# Substitutions in a minibinder

The target is a bacterial protein annotated as "RNA signal recognition particle 4.5S RNA".

Target sequence: MSYIDGFVVAVPVANREAYLALAERAAEVFMENGALRTVEAWGDDVPEGKVTDFRRAVAAKPEEVVVFSWIEWPSKAVRDAAMPKVMEDPRMPQPGEAAIPFDGKRMIYGGFQPILDRAKGGA

Starting binder: GKKPKRTRIRVEPEEDPEYGLVFILTLLEENDDGEFVPIRSVTYKHPGISPSSLMFLYFEFLELVFN

Structure prediction before any mutation:
Amino acid sequence: MSYIDGFVVAVPVANREAYLALAERAAEVFMENGALRTVEAWGDDVPEGKVTDFRRAVAAKPEEVVVFSWIEWPSKAVRDAAMPKVMEDPRMPQPGEAAIPFDGKRMIYGGFQPILDRAKGGA
Amino acid sequence: GKKPKRTRIRVEPEEDPEYGLVFILTLLEENDDGEFVPIRSVTYKHPGISPSSLMFLYFEFLELVFN
Repeated sequence: MSYIDGFVVAVPVANREAYLALAERAAEVFMENGALRTVEAWGDDVPEGKVTDFRRAVAAKPEEVVVFSWIEWPSKAVRDAAMPKVMEDPRMPQPGEAAIPFDGKRMIYGGFQPILDRAKGGA
Repeated sequence: GKKPKRTRIRVEPEEDPEYGLVFILTLLEENDDGEFVPIRSVTYKHPGISPSSLMFLYFEFLELVFN
């Protein structure tokens, strides 16, 4: 049915505006290729865990904030067909043009099938 | 150093008889006529590649070709 891509990424606080600008361009590309909704959530109250936590998951440095993001798709099939088109879009990061405002090697990412999806109805 | 040239990345999913889904990532560079021509290509094929893998392969490819 619906399908979700989830991201966790460590972003230097100083790069918040650059990150948002990239995220806005990426969101346009996702939406043009069939995504229903995208959300970028800047870490605000992210506690340290005893075993693990969001910061450890992405090896966040002291000057970095965790961003928790996701994309909602109408189906896995739509998402799977979209991904190559999204990644080749020139609005996505390109070699030698602009510095990526975060360390991509520490980003974690995956596709998720919702197993519980409740929403408060519109009116 | 030289002036930066415009670049693009082409992403091609393919079906490999042995591995199933594979991805070909190609770095294209703009020539003097304004055409983007391929200058480097990597085929990523190994067991377990899925559409989700493309996110990591893309960043891996960027790091490989960035310099």

All structures and binding outcomes here are computed predictions, not measurements.

## P51Y

Binder Pro51, in the helix, rests against target Asp80. What does tyrosine do there?

Predicted affinity is higher, and this variant becomes the working design. Tyr51 keeps Asp80 and also reaches target Pro84, so its larger ring probably covers more surface.

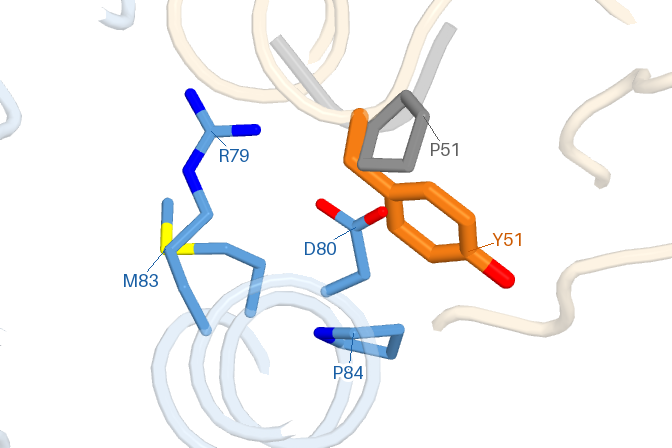
P51Y is shown near target Asp80 and Pro84, with the old side chain gray, the new orange and target residues blue. These views use one predicted model apiece and draw its polar contacts as dashes; some don't hold up in repeat predictions, and the text doesn't count them.

## R10T and L54I

Binder Arg10 grazes target Glu88, while Leu54 meets the target helix at Met83, Pro84 and Met87. How do threonine and isoleucine compare?

Together they lower predicted affinity. Both keep their partners, but binder Val11 loses target Met87. Isoleucine's branching may disturb packing, though neither substitution is tested alone.

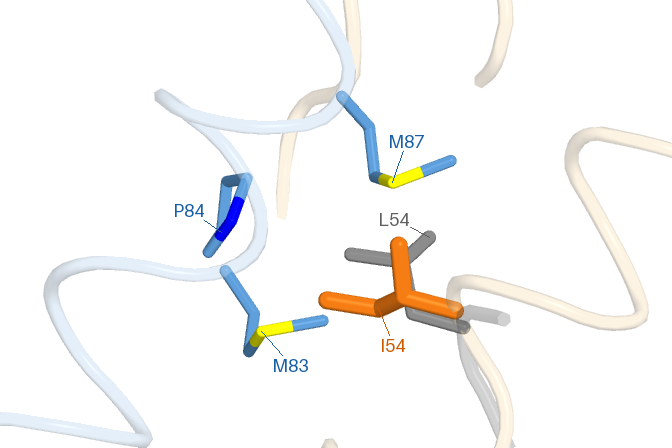
L54I faces target Met83, Pro84 and Met87.

## V11W

On the binder's first strand, Val11 touches target Pro84, Met87 and Glu88, with a backbone hydrogen bond to Glu88. What follows from tryptophan?

Predicted affinity is far lower. No reliable bound arrangement emerges, suggesting that the indole is too bulky.

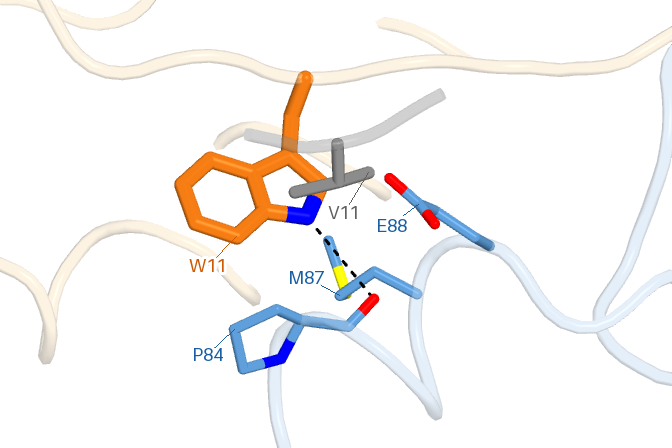
V11W appears beside target Pro84, Met87 and Glu88.

## L62E

Binder Leu62 lies against the target loop at Pro93, Gln94 and Pro95. What if it becomes glutamate?

Predicted affinity falls sharply, and the binder cannot be placed with confidence. Burying a charge against prolines is probably costly.

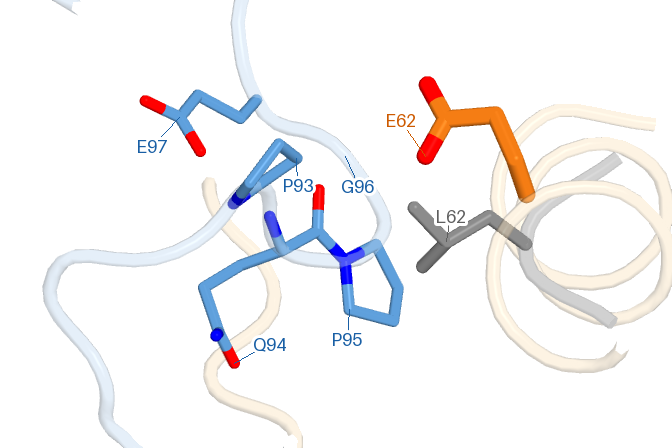
L62E is overlaid on the earlier pose beside target Pro93 through Glu97.

## R10N and F66L

Binder Arg10 brushes target Glu88, and Phe66 covers target Pro95 and Gly96. What do asparagine and leucine change?

Predicted affinity is about the same. Asn10 remains marginal and Leu66 touches only Pro95, hinting that the aromatic ring contributes little.

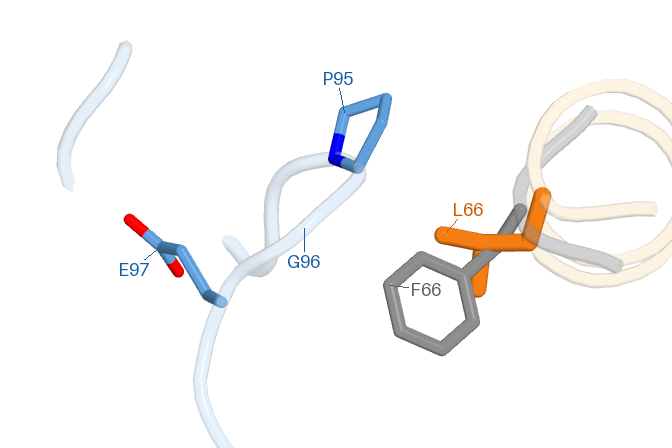
F66L sits near target Pro95, Gly96 and Glu97.

## F66N

What if binder Phe66, still over target Pro95 and Gly96 at the end of the helix, becomes asparagine?

Predicted affinity is far higher, and F66N joins the working design. Asn66 hydrogen-bonds to the Gly96 backbone, which apparently suits a polar partner better than phenylalanine or leucine.

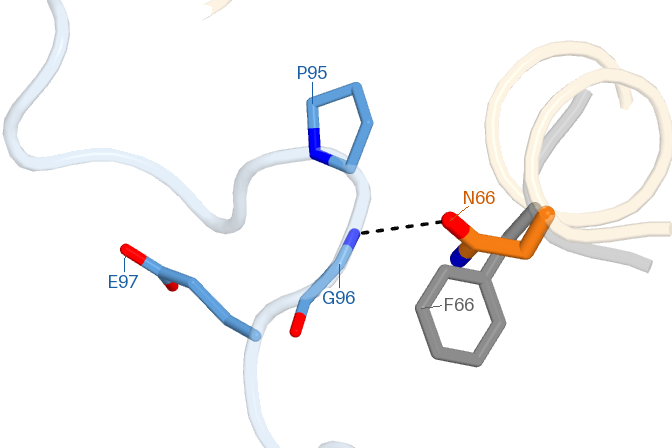
F66N is drawn with target Pro95, Gly96 and Glu97.

## I24T

Ile24, on the binder's second strand, has no consistent target contact. How does threonine fare?

Predicted affinity hardly moves, and Ile24 stays. Threonine also finds no lasting partner, which likely explains the tolerance.

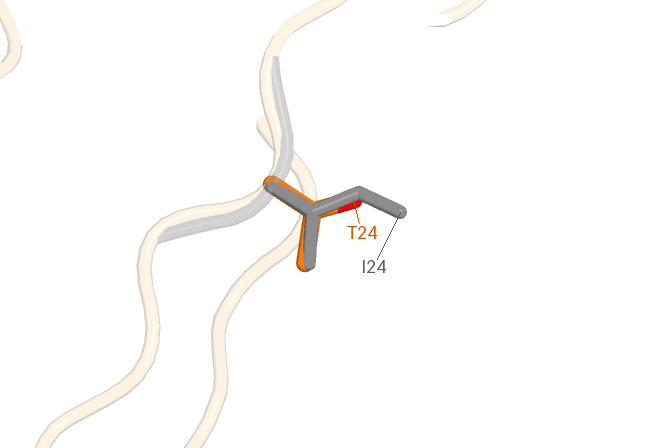
I24T has no target residue close enough to draw.

## V11L

Binder Val11 sits against target Pro84, Met87 and Glu88. What is the effect of leucine?

The variant has much lower predicted affinity. All three contacts and the backbone hydrogen bond persist, so they do not explain the drop. Taken with V11W, it suggests a tight size limit.

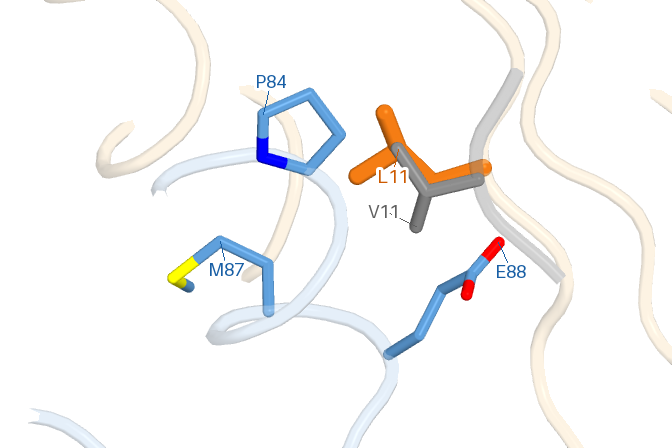
V11L faces target Pro84, Met87 and Glu88.

## I9R and L62H

Binder Ile9 touches target Pro95, and Leu62 spans target Pro93 to Pro95. What happens with arginine and histidine?

Predicted affinity is lower. Arg9 hydrogen-bonds to the backbones of target Met87 and Pro93, and His62 adds target Ile100, but binder Leu54 loses Met87. The new contacts may not repay stripping water from polar groups; either substitution could be responsible.

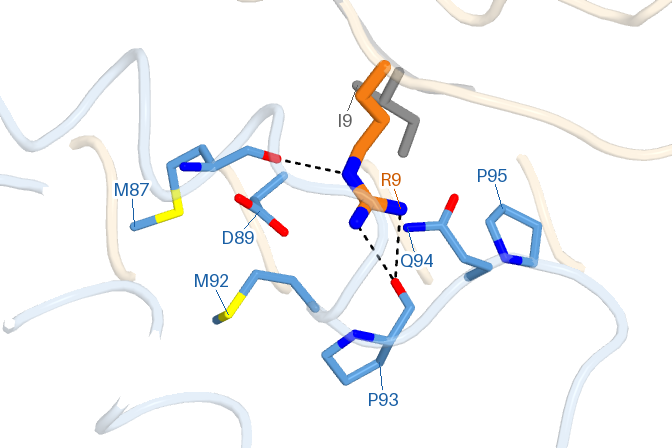
I9R is shown among target Met87, Pro93 and Pro95.

## F56V

Binder Phe56 leans on target Tyr109. How does valine compare?

Predicted affinity is essentially unchanged, so Phe56 stays. Val56 only skims target Met107 and Tyr109, while binder Ser52 gains target Gly110 and a hydrogen bond to the Gly111 backbone, perhaps compensating.

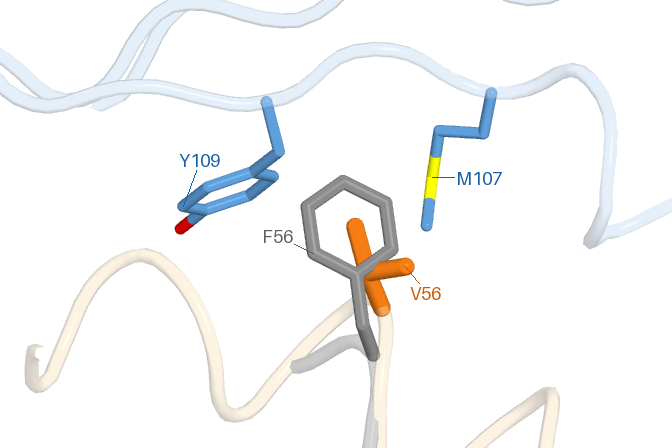
F56V lies near target Met107 and Tyr109.

## F56W and N66D

Binder Phe56 contacts target Tyr109, and Asn66 bonds to the backbone of target Gly96. What do tryptophan and aspartate bring?

The pair lowers predicted affinity. Trp56 adds target Lys105 and a backbone hydrogen bond to Tyr109, while Asp66 still bonds to Gly96 and adds target Pro95. These contacts leave the loss unexplained; the bulk or the charge might carry a cost.

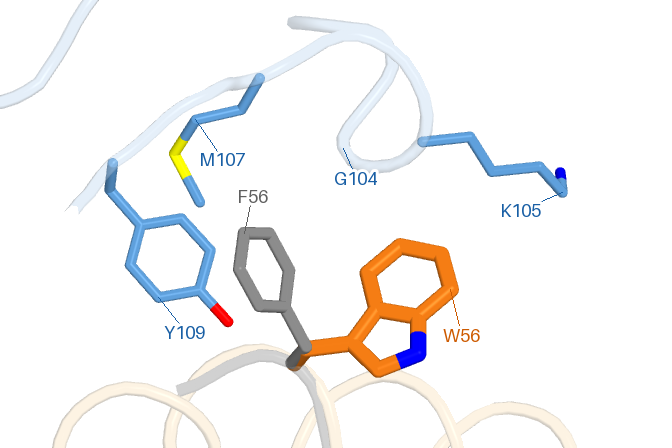
F56W appears with target Lys105, Met107 and Tyr109.

## V65K

Late in the helix, binder Val65 touches target Pro95. What does lysine do?

Predicted affinity drops. Lys65 adds target Gly96 and binder Arg8 forms a salt bridge with target Glu97, but binder Val11 and Phe59 lose target Met87 and Pro93, respectively. That nonpolar packing may be worth more than the gains.

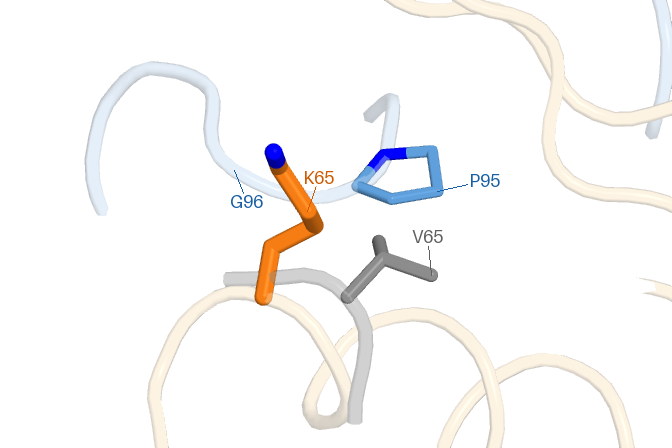
V65K sits beside target Pro95 and Gly96.

## L54T

Binder Leu54 covers target Met83, Pro84 and Met87. What if it becomes threonine?

The result is lower predicted affinity. Thr54 keeps both methionines but loses Pro84, and is probably too short and polar for this hydrophobic patch.

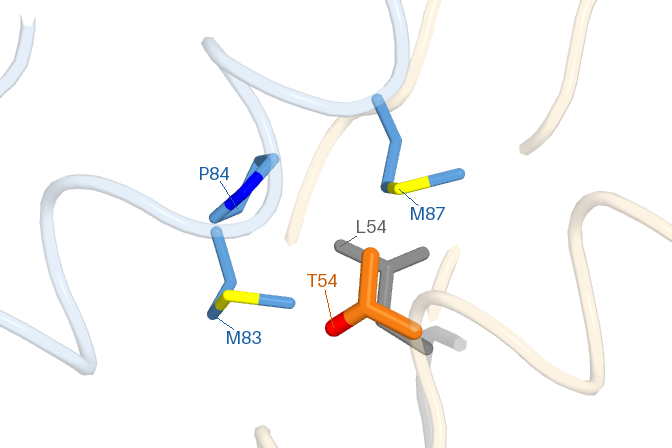
L54T is drawn against target Met83, Pro84 and Met87.

## F59H

Midway along the helix, binder Phe59 nestles among target Pro93, Ile100 and Met107. How does histidine fare?

Predicted affinity is much lower. His59 scarcely reaches Ile100 and Met107, and the binder shifts position. A large nonpolar ring seems to anchor the helix here.

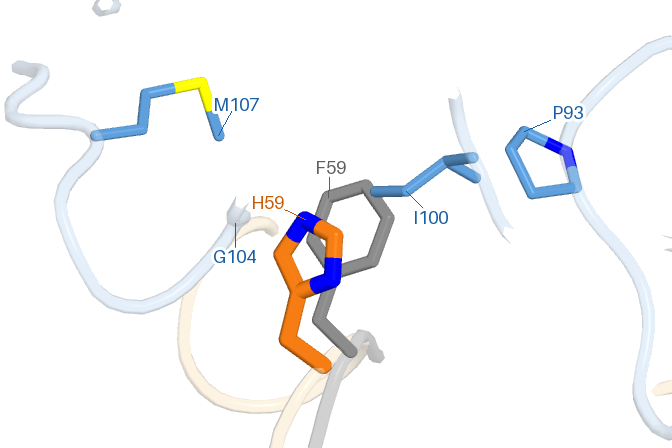
F59H appears among target Pro93, Ile100, Gly104 and Met107.

## L54M and M55F

Binder Leu54 meets target Met83, Pro84 and Met87; its neighbor Met55 meets target Phe7, Met87, Met107 and Tyr109. What follows from methionine and phenylalanine?

Predicted affinity falls steeply. Met54 keeps the same partners, while Phe55 trades Met107 and Tyr109 for target Phe30 and Met83. The ring may crowd the interface, but the two effects cannot be separated.

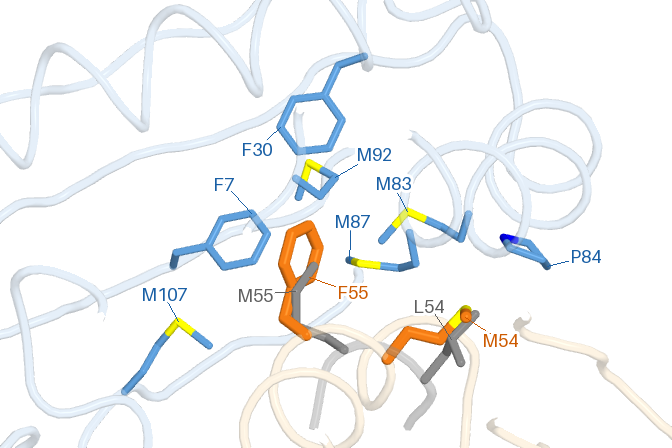
L54M and M55F are shown with target Phe7, Phe30, Met83 and Met87.

## M55P and F56P

Binder Met55 reaches target Phe7, Met87, Met107 and Tyr109, sharing the last with binder Phe56. What if both become proline?

Predicted affinity is higher, and both substitutions are carried forward. Pro55 touches target Met83, Met87 and Tyr109, and Pro56 touches Met107 and Tyr109. Binder Tyr51 gains Met83, while binder Ser52 gains target Gly110 and Gly111. Proline often disrupts helices, but near this helix's start the compact pair may allow a closer fit.

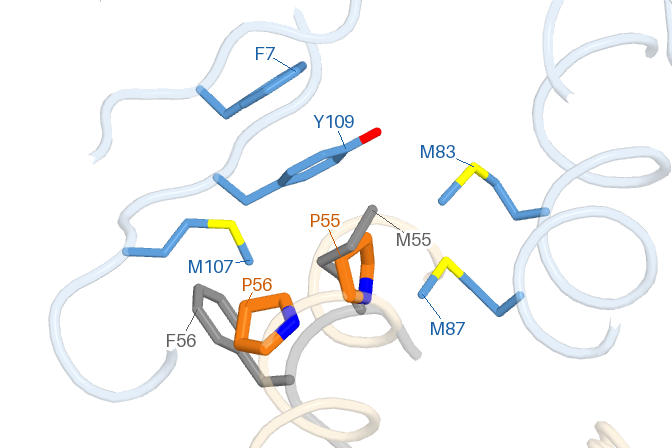
M55P and F56P face target Met83, Met87, Met107 and Tyr109.

## Y51N and S52Y

Binder Tyr51 covers target Asp80, Met83 and Pro84, while Ser52 touches target Gly110 and hydrogen-bonds to Arg79 and the Gly111 backbone. How do asparagine and tyrosine compare?

They give far lower predicted affinity. Asn51 bonds to target Arg79 and Asp80, and Tyr52 to target Asp5 and Tyr109, but serine's bonds and the ring's contacts with Met83 and Pro84 vanish. Binder Pro55 and Pro56 each lose a partner, suggesting that the helix seats less snugly.

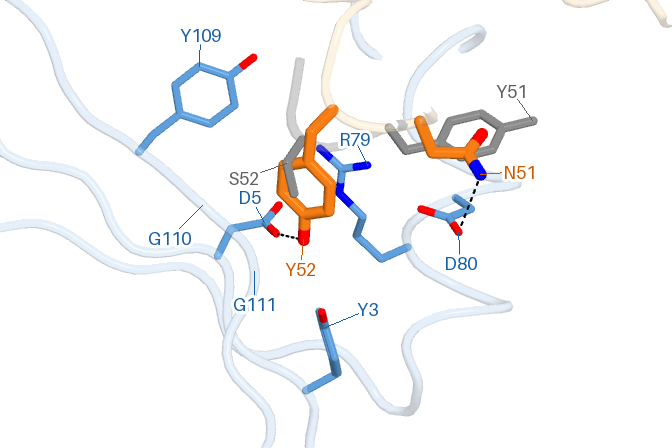
Y51N and S52Y appear with target Asp5, Arg79, Asp80 and Tyr109.

## E63D

Binder Glu63 forms a salt bridge with target Lys105. What does aspartate change?

Predicted affinity stays level, and Glu63 is retained. The shorter Asp63 only grazes Lys105, so the bridge probably contributes little.

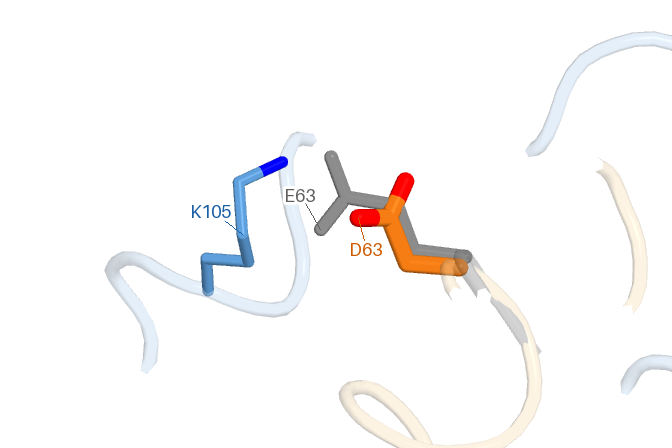
E63D sits beside target Lys105.

## L27V

Leu27, on the binder's second strand, touches target Pro95. What happens with valine?

Predicted affinity is similar, and Leu27 remains. Val27 still reaches Pro95, which seems sufficient, although binder Tyr58 loses a hydrogen bond to target Gln94.

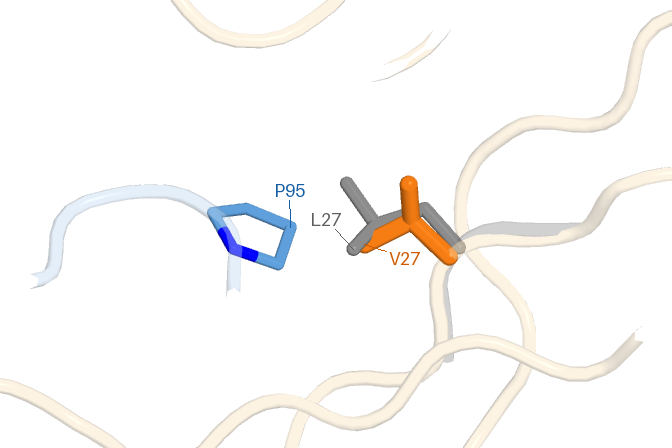
L27V is drawn with target Pro95.

## What the target wants from a binder

The best design carries P51Y, M55P, F56P and F66N, and its predicted affinity is far higher than at the start.

Final binder: GKKPKRTRIRVEPEEDPEYGLVFILTLLEENDDGEFVPIRSVTYKHPGISYSSLPPLYFEFLELVNN

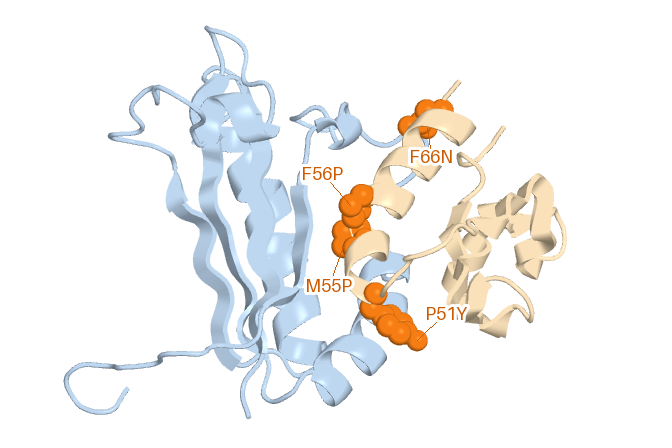
The final complex shows the target in pale blue, the binder in pale orange and the substituted side chains as orange spheres.

The predictions favor a closely fitted nonpolar center. Binder Val11 and Leu54 meet the target helix around Pro84 and Met87, Phe59 lies against target Ile100 and Met107, and Leu62 follows the target loop from Pro93 to Pro95. Binder Tyr58 also contacts this region but is never varied.

Around that center, they favor tyrosine at binder position 51, the proline pair at 55 and 56, a small hydrogen-bonding serine retained at 52, and especially a neutral amide at 66 facing the backbone of target Gly96. Binder positions 24, 27 and 63 tolerate the substitutions tried.

They argue against enlarging binder Val11, placing polar or charged side chains at 54, 59, 62 or 65, and combinations that put aromatic rings at 52 or 55. Extra hydrogen bonds do not ensure higher predicted affinity when nonpolar packing is lost.